The target is Gene product 88 domain-containing protein.

Target sequence: MTATTILLSEMIADFVKDCDKRKAPKLFRIHWDGDFFSPTYVAAWARVIRDNPDVQFWAYTRVQTAAVYLHSQKLSNLALYFSADPDNVDVARFLEGKGIRIAYVDTTFAQGKALFPKAVRCPENNKAIDLISDKGSACARCGLCVNGRNNVLFSTTKK

Starting minibinder: QRLTIEEAKEKVRKVFKEYREAGASNEEAKIAAYEVYSKDMREYGKNNPEFSRELTEVFEEILSQ

Predicted structure:
Amino acid sequence: MTATTILLSEMIADFVKDCDKRKAPKLFRIHWDGDFFSPTYVAAWARVIRDNPDVQFWAYTRVQTAAVYLHSQKLSNLALYFSADPDNVDVARFLEGKGIRIAYVDTTFAQGKALFPKAVRCPENNKAIDLISDKGSACARCGLCVNGRNNVLFSTTKK
Amino acid sequence: QRLTIEEAKEKVRKVFKEYREAGASNEEAKIAAYEVYSKDMREYGKNNPEFSRELTEVFEEILSQ
């Protein structure tokens, strides 16, 4: 077990303790702070996710290698998305063919829908729910990204 | 100093095999292969979709072992 795995495990244990104290849902978004190319870091997260089955994780990555590795780990409590835009659509389609969920952004929802017909528009980005409050992020309250069941569309113009 | 796709595939397979033969666990050998895969994808995979797809398929083969 690496030092990174220990630190992440302790962070999640603290998160779980806080959730239990507050009676809050155990929904955790993983933020990739530029370590997308660090296999040791990604593997540490896979271990921690596997060891915490009562927590639902979700994450976005633009790093193909991380998406491939995490997908292979068969983590039922991880909603993983490859972050795509017009510049990497071919990579996104390749990964989608392997069962990896796609979070696609374009200038309009219609452009994204044309490429990913079964994808669902993000409700916050589509202005269907308010951006947030001190009760948590819109994505955590929405549940769409957290459950990992759909490709998701975003629009830079919100149209 | 170029790395061909066939050399990259062999490099990933070789690292996995060598770690297993040295007594590393299946997980340890997969992570070692992941290190090699990730490095070559970063250095040679950008703007080279054939390289990226073929190397990814070899890595997935290793991950399925």

All structures and binding outcomes here are computed predictions, and none has been measured in an experiment.

What happens with R42→N/P49→R? The candidate outperforms the starting design in silico and becomes the current lead. On binder helix 2, N42 gives up the contact R42 made with target F37. On helix 3, P49 had no steady partner, whereas R49 lies against target D90 and V91 and forms a salt bridge with D90. That charge pair plausibly explains the gain, though neither mutation is tested alone.

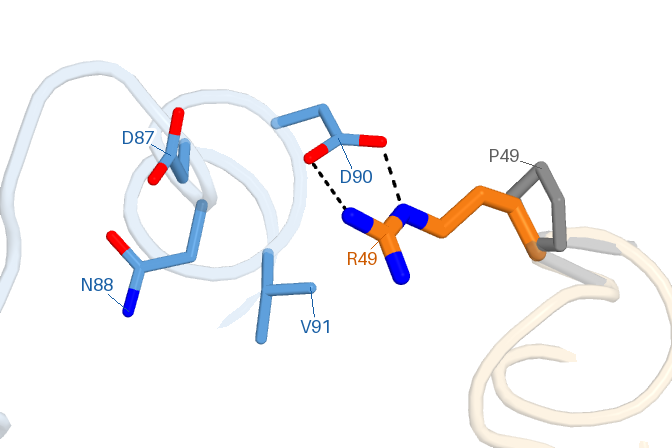
P49→R near target D87, N88, D90 and V91, with the old side chain gray, the new one orange and target residues blue. These views use one predicted model apiece and draw its polar contacts as dashes; the text goes by what most predictions agree on, which may be fewer bonds.

How does Y34→L/F59→W fare? It is a far poorer predicted binder than the current lead, and has no reliable placement. Binder Y34 sits among target P39, V42, T65 and Y69, while F59 meets V68 and Y69. Leucine may underfill the first site, or tryptophan crowd the second.

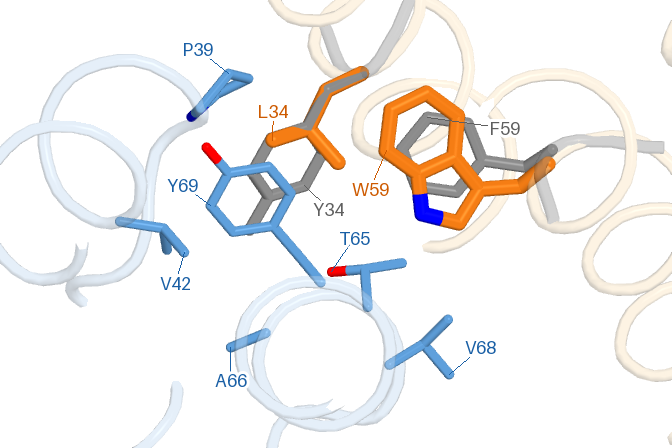
Y34→L/F59→W with target P39, V42, T65, A66, V68 and Y69.

What about E35→W/R53→Q, one on each of these helices? The modelled interaction gets much weaker. W35 keeps the glutamate's contact with target P39 and its hydrogen bond to T40, and also reaches target S38. Q53 still touches target F94, but the binder's own S38 loses P39. These small shifts explain little, although both mutations remove a charge.

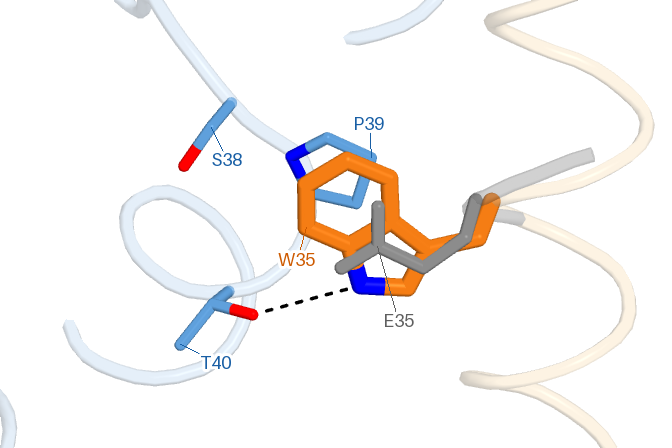
E35→W beside target S38, P39 and T40.

What does R53→V/T56→L do on helix 3? It is expected to be a much weaker binder, and its position on the target is uncertain. In the current lead, both residues rest against target F94, and T56 also meets V68. Valine lacks arginine's reach and leucine is bulkier than threonine, so either could spoil the fit.

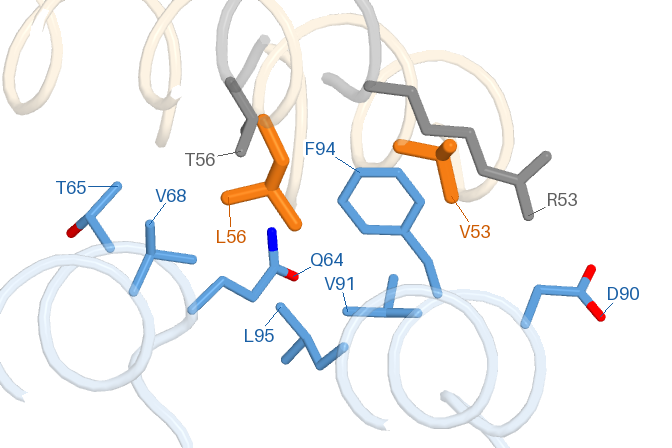
R53→V/T56→L with target Q64, T65, V68, D90, V91, F94 and L95.

And Y37→E/E60→D? This pair is predicted to destabilize the complex severely, leaving no trustworthy arrangement. Binder Y37 lies against target T65, and E60 forms a salt bridge with target K98. The candidate swaps a ring for a charge at the first site and shortens the acid at the second, and their effects cannot be separated.

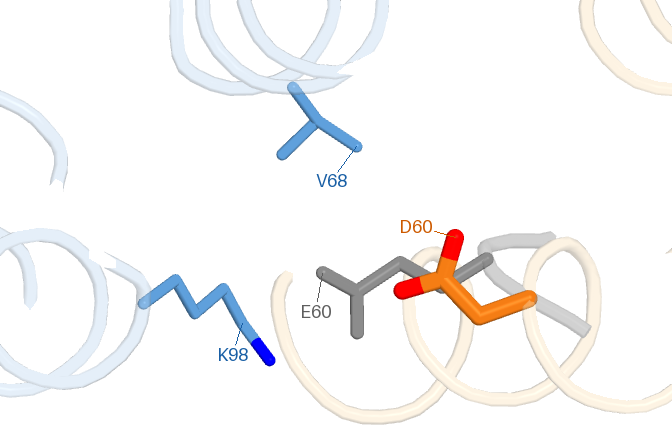
E60→D, laid onto the earlier design's pose, near target V68 and K98.

Where does E35→Y/T56→I lead? The candidate underperforms badly in silico and does not dock convincingly. Tyrosine replaces the acid beside target P39 and T40, while isoleucine puts a larger, wholly nonpolar group by target V68 and F94. Either could be responsible.

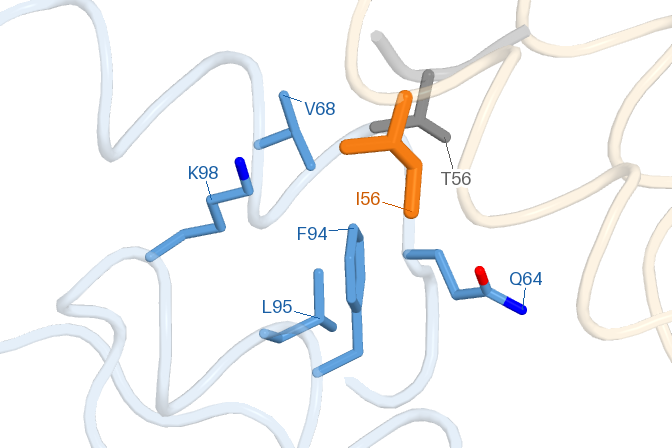
T56→I with target Q64, V68, F94, L95 and K98.

What does E35→S do by itself? It makes a far poorer predicted binder, with no dependable binding geometry. Here the loss belongs to one position. Serine can form hydrogen bonds, but it is uncharged and may be too short to cover target P39 and reach T40 as glutamate does.

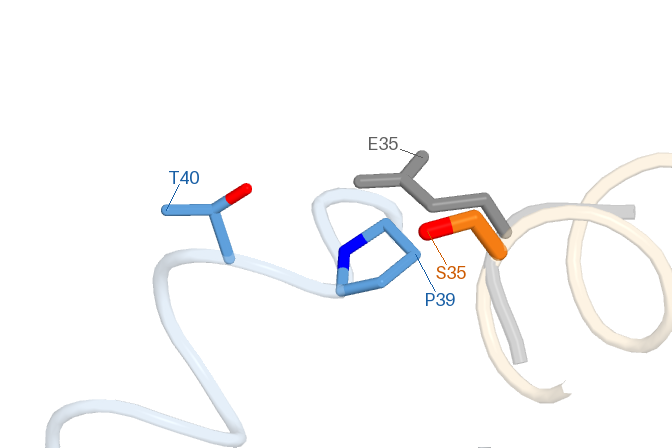
E35→S next to target P39 and T40.

What follows from Y34→F on helix 2? The modelled interaction is about unchanged, so the current lead stays. F34 meets target P39, V42, T65 and Y69 just as tyrosine does, suggesting that the ring does the work and the hydroxyl adds little.

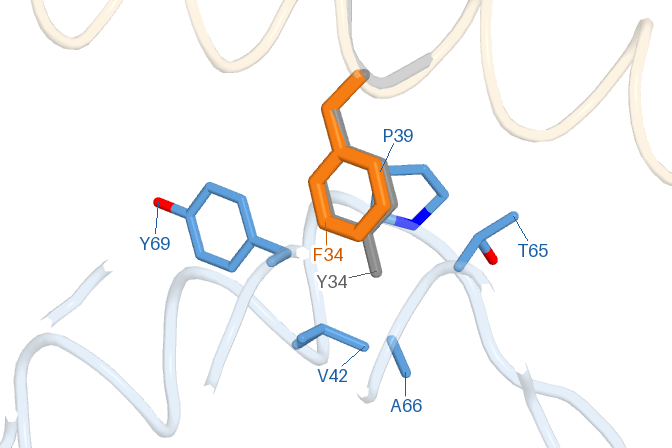
Y34→F among target P39, V42, T65, A66 and Y69.

How about Y37→H/E60→K? A much weaker binder is expected, and its placement is unreliable. Histidine offers target T65 a smaller, more polar ring. Lysine puts a positive charge where the binder paired with target K98, so repulsion is plausible, though not isolated.

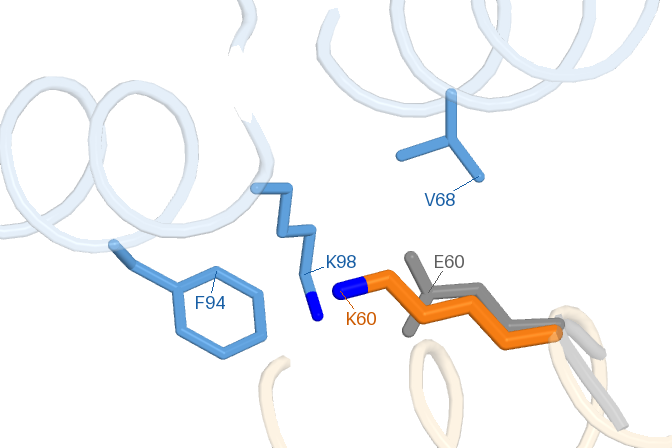
E60→K, laid onto the earlier design's pose, near target V68, F94 and K98.

What comes of E35→H/L63→M? The modelled interaction weakens sharply. H35 retains target P39 and the hydrogen bond to T40, and M63 on helix 3 retains target Y69 and S72. Binder E57 gains a salt bridge with target K98, while binder S38 loses P39. The contacts hardly account for the drop, but the acid at 35 is again missing.

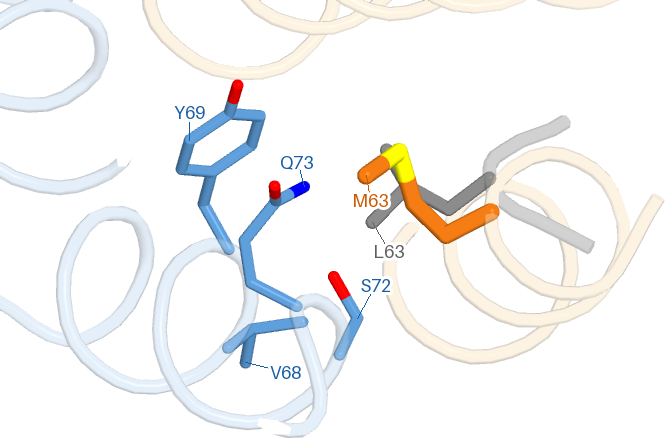
L63→M with target V68, Y69, S72 and Q73.

And if the only mutation is E35→L? The candidate underperforms the current lead by a wide margin in silico. Leucine still touches target P39, but its side chain cannot hydrogen bond to T40. Since the tryptophan and histidine candidates keep that bond and also fare poorly, glutamate's charge or shape may matter too.

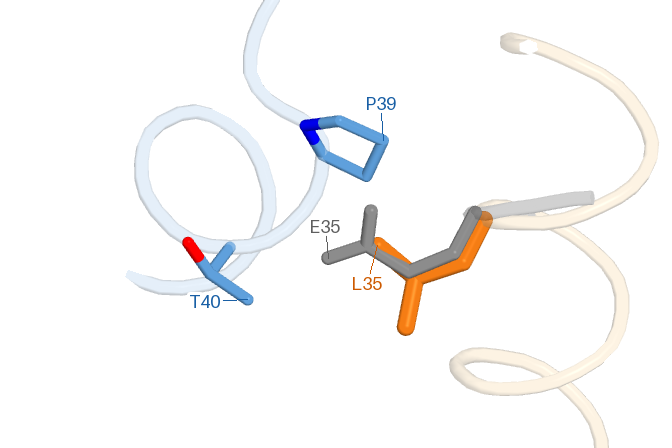
E35→L beside target P39 and T40.

What is the effect of Y34→H? It is predicted to destabilize the complex considerably. H34 keeps target P39 and Y69 but loses V42 and T65. Binder S38 trades P39 for a hydrogen bond to T65, and E35 loses its bond to T40. A smaller, polar ring seems to fill this largely nonpolar site poorly, unsettling its neighbors.

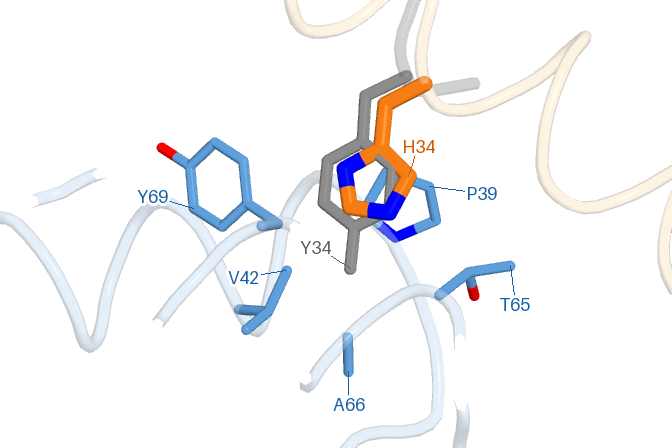
Y34→H among target P39, V42, T65, A66 and Y69.

How does helix 2 take Y37→F/M41→Y? The result is a much poorer predicted binder. Both positions still touch target T65, and Y41 adds contact with target Q64, including a hydrogen bond. The contacts do not explain the loss, and an extra hydrogen bond is evidently no guarantee of a gain.

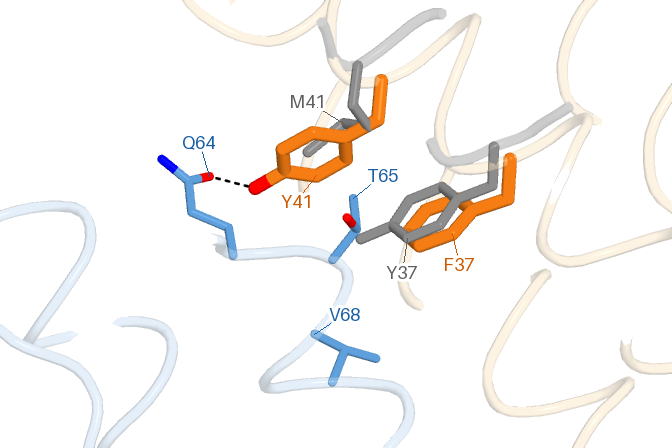
Y37→F/M41→Y with target Q64, T65 and V68.

What happens with E60→M on helix 3? The modelled interaction gets stronger, and this candidate becomes the current lead. Methionine gives up the salt bridge but still lies along target K98 and now reaches V68. Binder E57 takes over the pairing with K98 and touches F94, while binder T56 hydrogen bonds to target Q64. A flexible nonpolar chain seems to suit this spot better than either acid or lysine, especially with a neighbor supplying the negative charge.

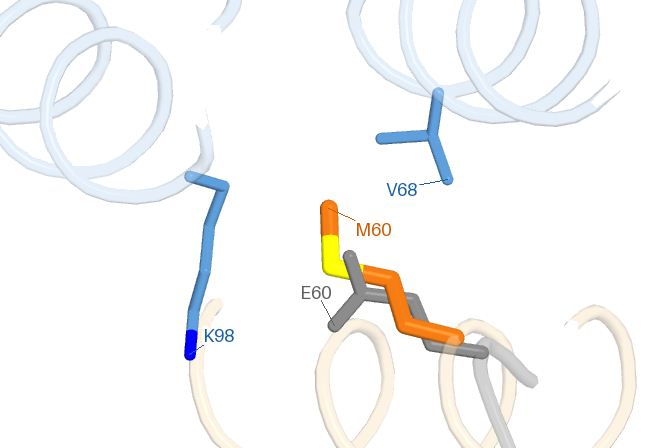
E60→M with target V68 and K98.

What does Y34→F/R53→Y do to this design? It performs about level in silico and is not carried forward. F34 preserves tyrosine's contacts. Y53 keeps target F94, adds V91, and hydrogen bonds to D90, including its backbone. These additions bring no clear predicted benefit, perhaps because they only make up for what arginine provided.

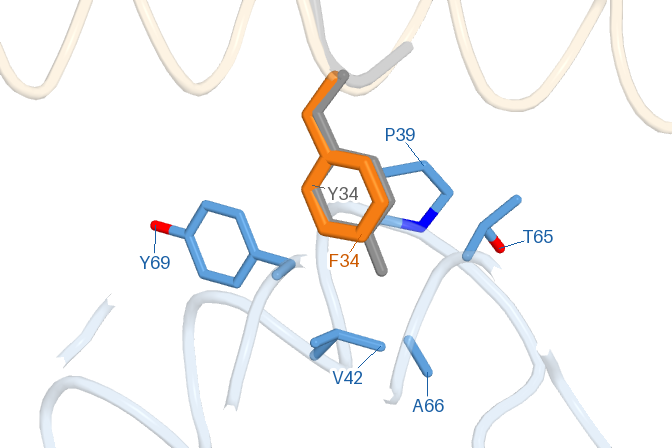
Y34→F with target P39, V42, T65, A66 and Y69.

And Y34→F alone, with M60 in place? Predicted binding again holds steady, and the current lead keeps its tyrosine. The ring still meets target P39, V42, T65 and Y69. With this mutation neutral by itself, R53→Y in the previous candidate looks roughly neutral too.

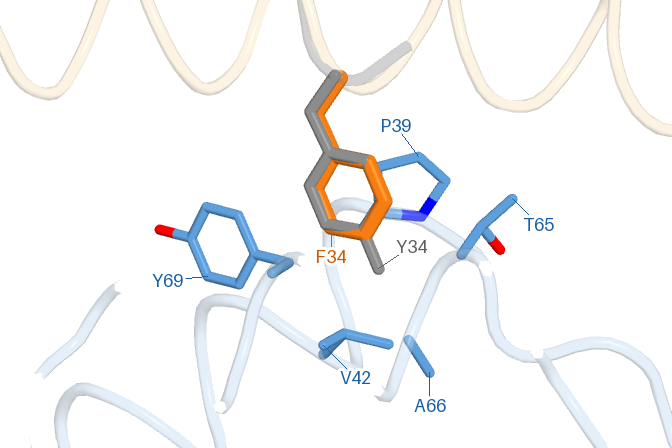
Y34→F surrounded by target P39, V42, T65, A66 and Y69.

The best design overall carries R42→N/P49→R/E60→M. It is expected to be a far stronger binder than the starting design, and its interface is modelled with confidence.

Final sequence: QRLTIEEAKEKVRKVFKEYREAGASNEEAKIAAYEVYSKDMNEYGKNNREFSRELTEVFMEILSQ

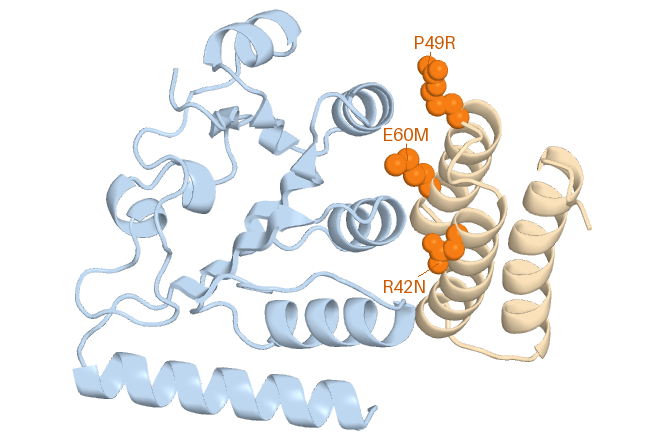
The final complex, with the target pale blue, the binder pale orange and side chains that differ from the start as orange spheres.

So what does this target want from a binder? On binder helix 2, the predictions favor tyrosine or phenylalanine at 34, set among target P39, V42, T65 and Y69, and glutamate at 35, beside P39 and T40. On helix 3, they favor methionine at 60 against target V68 and K98, with binder E57 pairing with K98. They also favor arginine at 49 facing target D90, though it is only tested together with N42. Position 53 accepts arginine or tyrosine against target F94.

The predictions argue most directly against histidine at 34 and serine or leucine at 35, and every candidate that replaces E35 does much worse. Binder Y37 and M41 against target T65, T56 at Q64, V68 and F94, and F59 and L63 around V68 are also best kept. Changes there all come with large predicted losses, but always in pairs, so their individual importance remains uncertain.